Student: The target is the SseB protein N-terminal domain-containing protein from Rubrobacteraceae.

Target sequence: MFEYLQGDEGYVLLGRMEGNVPGYLSYSADEGEVVCVFRGAAEAEEFYMHWRARIPGEGWGAVRPSTEDLIRVLENFDLVSVSPKPNPGVTEYLYTVEDFVRTLREPR

Starting minibinder: SKRIPWFSVRFRYREGGTTISIRYESRIDEDGDDILIITITRINDDGSTEIIIYVYVNGSLRIYVIRTR

The two are predicted to dock like this:
């Protein structure tokens, strides 16, 4: 499982475009701005369908960036939620962006 | 940060030497009202900032704020 996350499938974001500019789904917590990161497109779409009435705007889709591009996106946020449940904040571990990026770069 | 988080998305682009950030935040509040906040931040190369905030309740604009610093 340890190398599975680093190179084989890559993480998925929920994204939408405004003109040619991408934006990515996040939410506010007391600790900072949390970006939602998913292990696959189906997971992201399930979360989106559950929350769609509360997610601003149209044209959302699942996006699988390269690890390098993912890191660039994450630099704009404070925290990462991996595979958030339909009720975020119930029982959820949040990574700092720094810690999460470290896991993306480490062999293990 | 309570029961239901504020979902958000942010777009950032540049026009000349100015960075423009547009942030959309959305939630259904405790009364069932649909709340949308749009924040437009203009950051100039000299570090000066203009912020414009629109607050919509159930699709109707209720609050409009301009701040500079």
């Amino acid at each position: 499982m340890f190398e599975y996350l680093q190179g084989d499938e890559g993480y998925v974001l929920l994204g939408r475009m405004e003109g040619n500019v991408p934006g990515y789904l996040s939410y506010s917590a007391d600790e900072g701005e949390v970006v939602c990161v998913f292990r696959g497109a189906a997971e992201a779409e399930e979360f989106y369908m559950h929350w769609r009435a509360r997610i601003p705007g149209e044209g959302w889709g699942a996006v699988r960036p390269s690890t390098e591009d993912l890191i660039r996106v994450l630099e704009n946020f404070d925290l990462v939620s991996v595979s958030p449940k339909p009720n975020p904040g119930v029982t959820e571990y949040l990574y700092t962006v720094e810690d999460f990026v470290r896991t993306l770069r480490e062999p293990r | 940060s309570k029961r239901i988080p504020w979902f958000s998305v942010r777009f950032r682009y540049r026009e000349g030497g100015t960075t423009i950030s547009i942030r959309y935040e959305s939630r259904i509040d405790e009364d069932g009202d649909d709340i949308l906040i749009i924040t437009i931040t203009r950051i100039n190369d000299d570090g000066s900032t203009e912020i414009i905030i629109y607050v919509y309740v159930n699709g109707s604009l209720r609050i409009y704020v301009i701040r500079t610093r």

Tutor: All structures and binding effects here are computed predictions, not measurements.

Student: The first variant swaps binder Lys2 to Arg, Pro5 to Lys, Arg10 to Leu and Arg12 to Ile. Lys2 has no stable contact, Pro5 rests on target Tyr27, and both arginines hydrogen-bond to target Asn76. Is predicted binding enhanced?

Tutor: Yes, enhanced, so this becomes the incumbent. Lys5 forms a backbone hydrogen bond with target Ser28 and a salt bridge with Asp30, while Leu10 and Ile12 only graze the target. Replacing proline, which lacks a backbone NH, plausibly extends the strand pairing, though no swap is isolated.

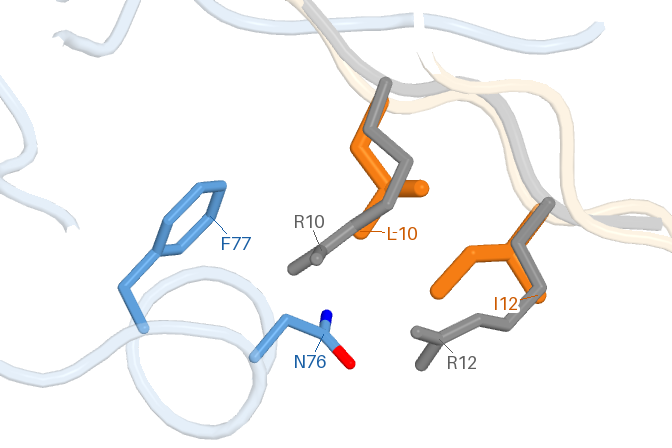
Arg10 to Leu and Arg12 to Ile near target Asn76 and Phe77, with old side chains gray, new ones orange and target residues blue. Here and below, any dashes link polar atoms that lie close in one sampled model; the discussion ignores those that don't recur across predictions.

Student: Classify the predicted effect of Arg2 to Tyr, Arg3 to Val, Lys5 to Glu and Leu10 to Phe. Binder Arg3 and Lys5 form salt bridges with target Glu31 and Asp30 respectively; Arg2 and Leu10 touch little.

Tutor: Sharply decreased. Phe10 reaches target Asn76 and Phe77, but both bridges vanish. That acidic target loop probably favors positive partners.

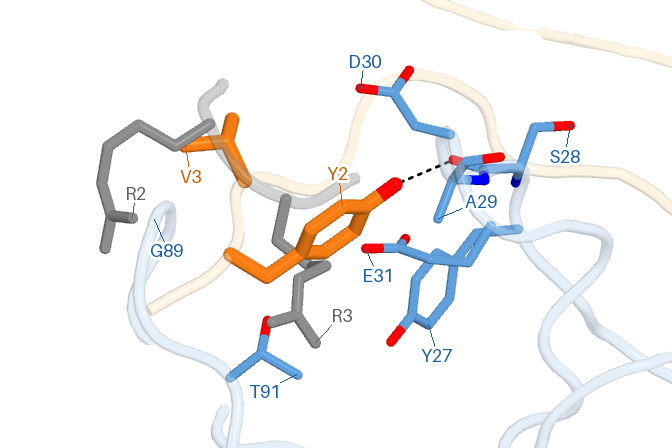
Arg3 to Val and Arg2 to Tyr near target Asp30, Glu31 and Gly89.

Student: I only have budget for predicted improvements. Does Arg2 to Tyr with Phe7 to Arg qualify? Binder Arg2 is free, while Phe7 sits against target Phe47, Trp51, Arg54 and Ile55.

Tutor: It doesn't; predicted binding falls steeply, with no reliable placement of the binder. A positive charge likely fits poorly in that largely hydrophobic pocket.

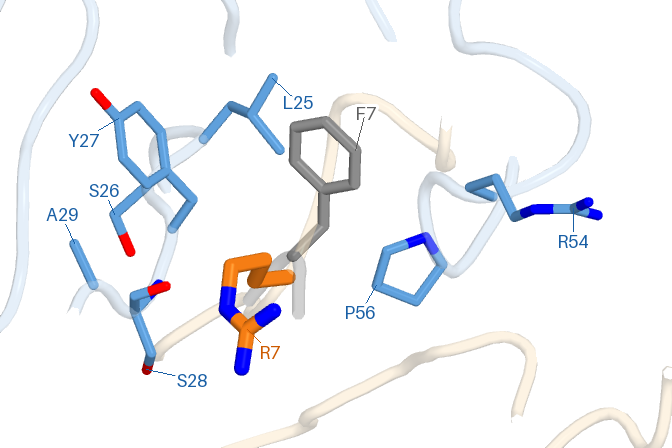
Phe7 to Arg, overlaid on the earlier pose, near target Leu25, Tyr27 and Arg54.

Student: Any predicted benefit from Phe11 to Leu with Arg23 to Lys? Binder Phe11 covers target Arg16 to Glu18 and Val21 to Gly23; binder Arg23 pairs with target Glu33.

Tutor: None. It's a major liability, and the docking becomes uncertain. Leucine may cover that surface less well than a flat ring, but lysine could share the blame.

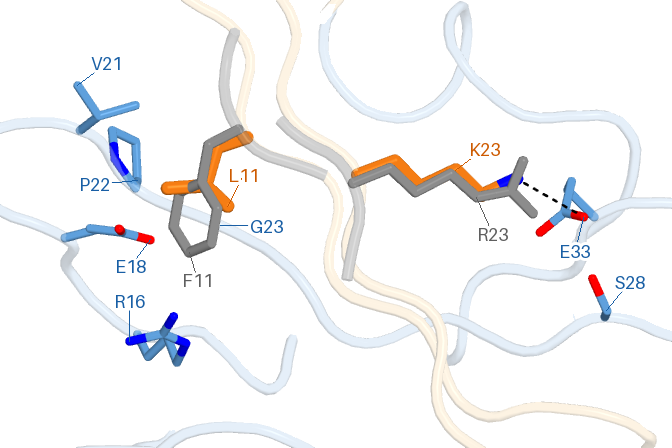
Phe11 to Leu and Arg23 to Lys near target Val21, Pro22 and Glu33.

Student: Binder Ser8 hydrogen-bonds to target Ser26 and Glu33, and Phe11 lies over target Val21 to Gly23. Do Ser8 to Ala and Phe11 to Trp enhance predicted binding?

Tutor: No, it is greatly diminished, and no dependable complex emerges. Alanine lacks the hydroxyl, and tryptophan may be too bulky.

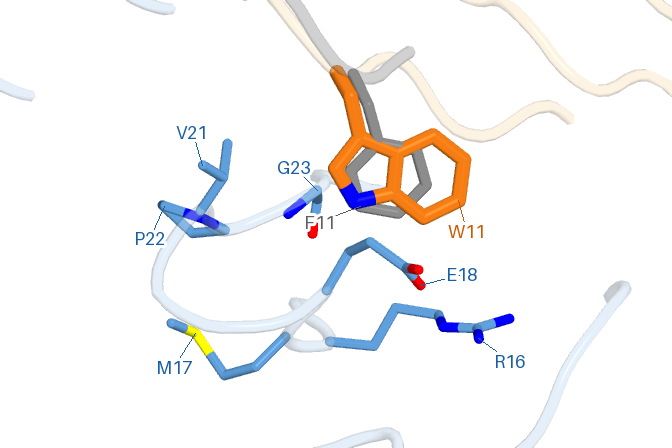
Phe11 to Trp beside target Arg16, Glu18 and Pro22.

Student: How would you classify Ile4 to Ala, Phe7 to Met, Leu10 to Met and Tyr24 to Phe? Binder Ile4 touches target Tyr27 and Trp51, Phe7 fills the pocket, Leu10 grazes target Asn76, and binder Tyr24 hydrogen-bonds to target Glu18.

Tutor: Predicted binding is greatly decreased, with the binder's position unresolved. Reduced packing and the missing hydroxyl could both matter.

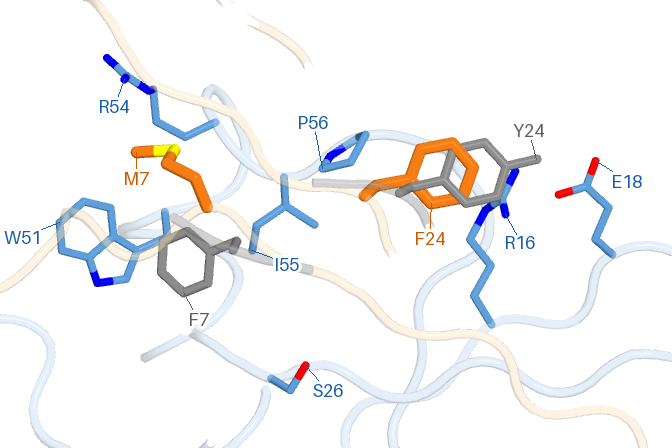
Phe7 to Met and Tyr24 to Phe near target Trp51, Pro56 and Glu18.

Student: Does Ile4 to Glu with Leu10 to Lys earn my budget? Binder Ile4 leans on target Tyr27 and Trp51, whereas Leu10 makes only glancing contact.

Tutor: It doesn't; modelled binding goes down. Lys10 gains a salt bridge to target Glu33, but Glu4 loses its aromatic neighbors, and binder Lys5 leaves target Ser28 and Asp30. A new bridge apparently cannot offset that disruption.

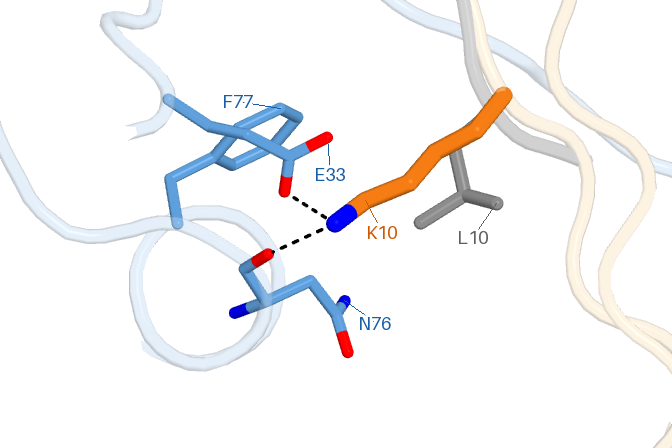
Leu10 to Lys near target Glu33, Asn76 and Phe77.

Student: Any benefit from Glu25 to Arg with Thr49 to Val? Binder Glu25 lies close to target Glu33, and Thr49 has no stable target contact.

Tutor: Yes, a predicted benefit, and this is the new incumbent. Arg25 forms a salt bridge with target Glu33 and a hydrogen bond with Ser28. Turning repulsion into attraction is the likely reason, although Val49, still away from the target, could contribute indirectly.

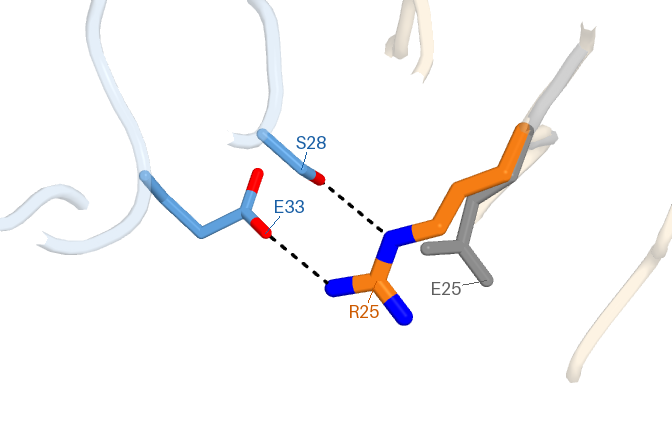
Glu25 to Arg beside target Ser28 and Glu33.

Student: Is predicted binding enhanced by Arg3 to Tyr, Val9 to Ser, Phe11 to Asn and Tyr13 to Leu? In that order, the old residues contact target Glu31, Trp60, Pro22 and Glu18, among others.

Tutor: No, severely diminished, with no trustworthy arrangement. Small polar side chains at binder positions 9 and 11 probably sacrifice hydrophobic packing, while the other swaps remove polar links.

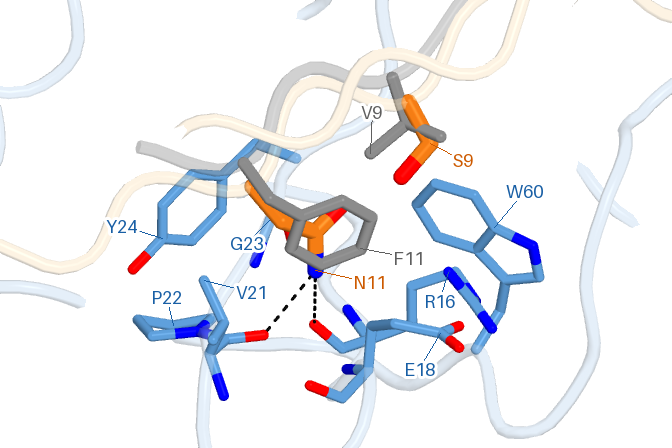
Phe11 to Asn and Val9 to Ser near target Pro22, Tyr24 and Trp60.

Student: Classify Ile4 to Ala with Leu10 to Phe. Binder Ile4 contacts target Tyr27 and Trp51, and Leu10 now rests on target Asn76.

Tutor: Strongly decreased, by prediction. Phe10 adds target Phe77, but Ala4 makes no lasting contact, and binder Arg3 lets go of target Glu31, Glu92 and Leu94. Ile4 may help hold that binder loop in place.

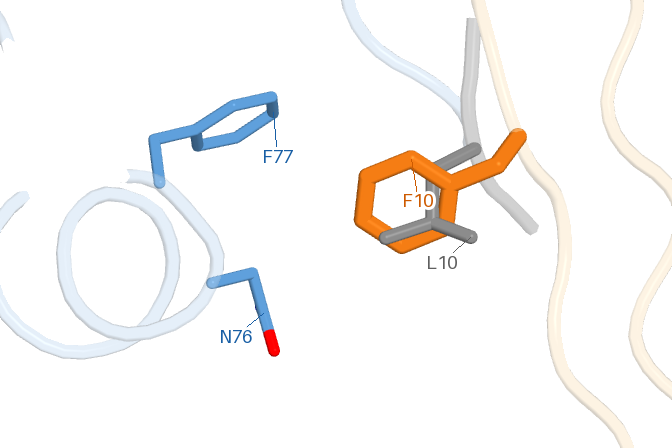
Leu10 to Phe beside target Asn76 and Phe77.

Student: Would Lys5 to Met with Ser26 to Leu qualify for my budget? Binder Lys5 engages target Ser28 and Asp30; binder Ser26 touches target Pro56.

Tutor: It wouldn't; predicted binding drops. Leu26 adds packing on target Arg54, but Met5 merely brushes Ser28, and binder Arg3 also loses its salt bridge. Loosening that loop probably outweighs the added packing.

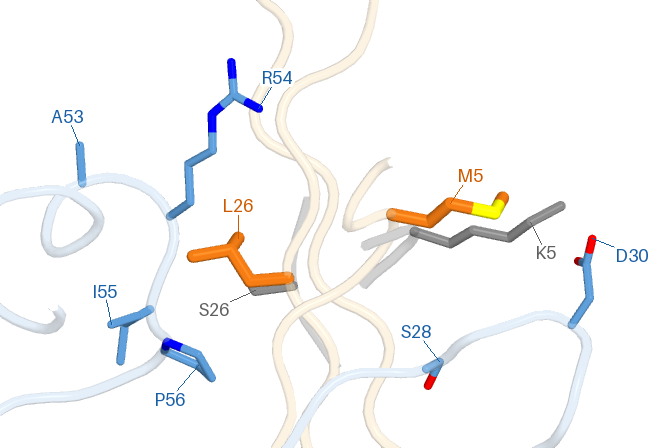
Ser26 to Leu and Lys5 to Met near target Arg54, Pro56, Ser28 and Asp30.

Student: Any predicted benefit from Val9 to Leu, Phe11 to Tyr, Tyr13 to Phe and Leu36 to Phe? The old residues meet target Trp60, Pro22, Glu18 and, faintly, Pro56, respectively.

Tutor: None. It's a serious liability, leaving no credible binding geometry. Larger side chains may crowd the interface, and Phe13 lacks tyrosine's hydrogen-bonding hydroxyl.

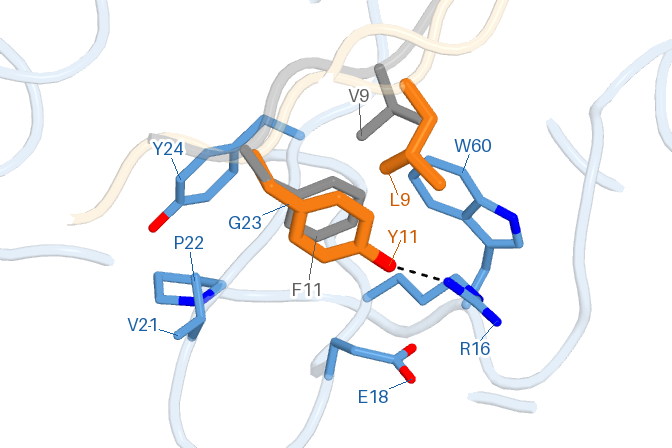
Phe11 to Tyr and Val9 to Leu near target Arg16, Gly23 and Trp60.

Student: Do Phe7 to Met, Val9 to Ile, Ile12 to Gln and Tyr13 to Asp enhance predicted binding? Binder Phe7 occupies the pocket, while the others contact target Trp60, Asn76 and Glu18, respectively.

Tutor: No, it is much diminished. Met7 and Ile9 still pack, but Gln12 only skims the target, and binder positions 13 and 24 both lose their hydrogen bonds to target Glu18. Aspartate may be unwelcome near that acid.

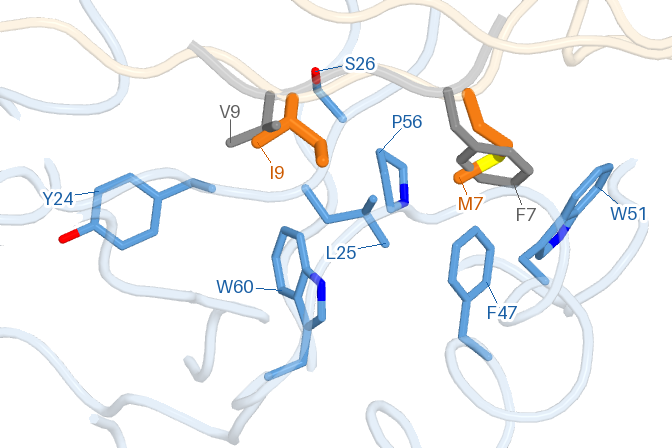
Phe7 to Met and Val9 to Ile near target Phe47, Trp51 and Trp60.

Student: Classify Lys5 to Phe, Leu10 to Ile, Arg23 to Lys and Ile28 to Val. The old residues contact target Asp30, Asn76, Glu33 and Arg54, in that order.

Tutor: Predicted binding is heavily decreased. Lys23 keeps its bridge and Val28 its packing, but Ile10 leaves target Asn76, and Phe5 trades target Ser28 and Asp30 for Pro88. The displaced binder loop is a plausible cause.

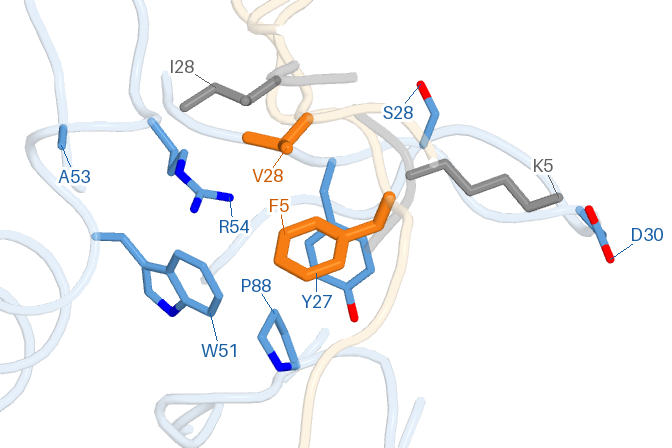
Lys5 to Phe and Ile28 to Val near target Asp30, Pro88 and Arg54.

Student: Is Ser21 to Ile with Glu50 to Ile worth my budget? Neither binder residue holds a target contact.

Tutor: It isn't; predicted binding is about flat, so the incumbent stays. Neither isoleucine engages the target, which probably explains the lack of gain.

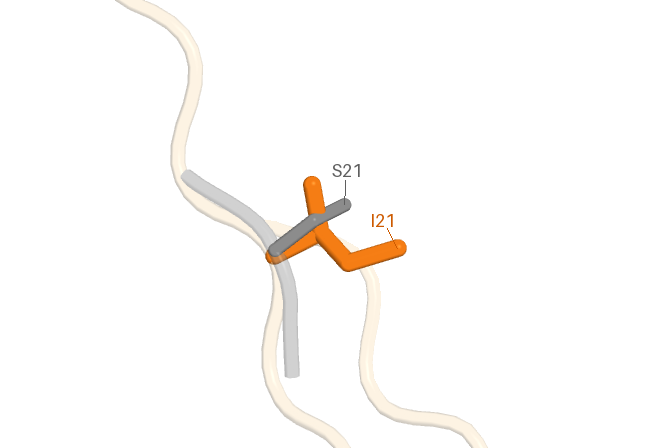
Ser21 to Ile, with no target residue close enough to draw.

Student: Any predicted benefit from Arg3 to Asn with Lys5 to Arg? Binder Arg3 bridges to target Glu31 and rests on Tyr27, Ala29 and Leu94; Lys5 bridges to target Asp30.

Tutor: None. It's a liability. Asn3 just brushes target Arg54, Arg5 settles on target Tyr27, and both bridges disappear. Keeping a positive charge at binder position 5 seems insufficient by itself.

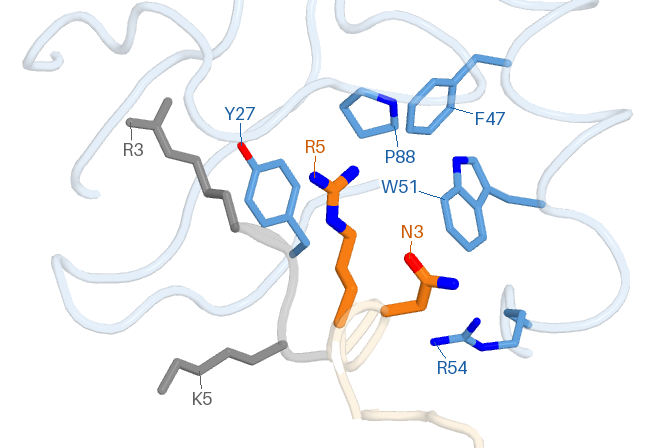
Arg3 to Asn and Lys5 to Arg, with the old binder overlaid on the new pose, near target Tyr27 and Arg54.

Student: Does Phe11 to Tyr with Leu36 to His enhance predicted binding? Binder Phe11 spans target Arg16 to Glu18 and Val21 to Gly23, while Leu36 grazes target Pro56.

Tutor: No, it is greatly diminished. Tyr11 hydrogen-bonds to target Arg16 but leaves Met17, and binder Val9 loses target Tyr24. The hydroxyl may shift the strand, or His36, now out of contact, may disturb the binder's fold.

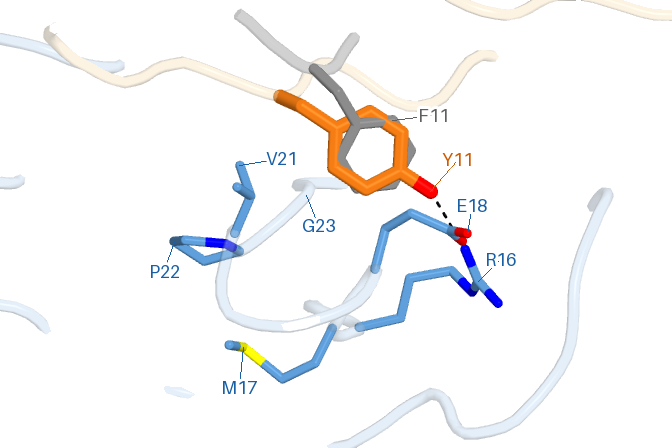
Phe11 to Tyr beside target Arg16, Met17 and Pro22.

Student: Classify Phe7 to Val with Tyr13 to His. Binder Phe7 reaches target Phe47, Trp51, Arg54 and Ile55; Tyr13 hydrogen-bonds to target Glu18 and touches Val21.

Tutor: Sharply decreased in the prediction. Val7 misses target Phe47, and His13 keeps Val21 but loses Glu18. Both replacements may be too short.

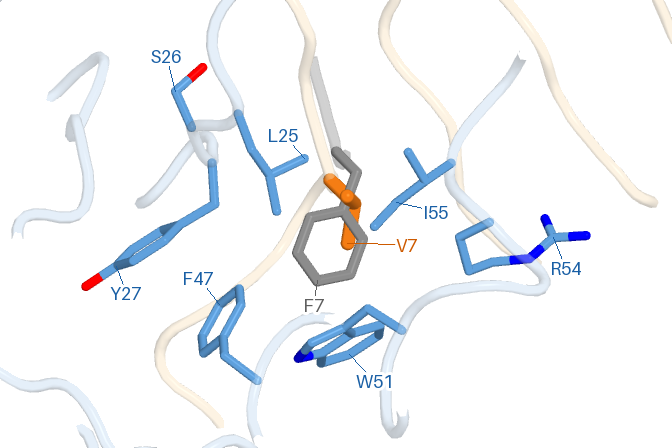
Phe7 to Val near target Phe47, Trp51 and Ile55.

Student: Which design comes out best?

Tutor: The incumbent carrying Lys2 to Arg, Pro5 to Lys, Arg10 to Leu, Arg12 to Ile, Glu25 to Arg and Thr49 to Val. It is predicted to bind far better than the start, with a confidently modelled interface.

Final sequence: SRRIKWFSVLFIYREGGTTISIRYRSRIDEDGDDILIITITRINDDGSVEIIIYVYVNGSLRIYVIRTR

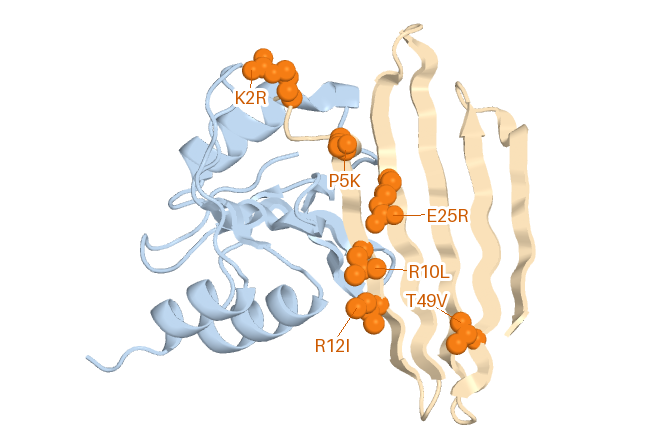
The final complex, with the target pale blue, the binder pale orange and side chains that differ from the start as orange spheres.

Student: What does this target want from a binder?

Tutor: The predictions favor a binder strand paired with target Ser26 and Ser28 through positions 5, 6 and 8. They favor phenylalanine at 7 for the target's Phe47 and Trp51 pocket and at 11 over its Val21 to Gly23 stretch, with Ile4 and Val9 adding hydrophobic packing. Binder Leu10 and Ile12 rest on target Asn76, while binder Tyr13 and Tyr24 offer hydroxyls to target Glu18.

Positive side chains suit the target's acids: binder Arg3 for Glu31, Lys5 for Asp30, and Arg23 and Arg25 for Glu33.

Since swaps always come in groups, individual roles remain inferences. Still, the predictions argue against replacing either phenylalanine, placing an acid beside target Glu33, or buying a new contact at the cost of the grip made by binder residues 3 to 5.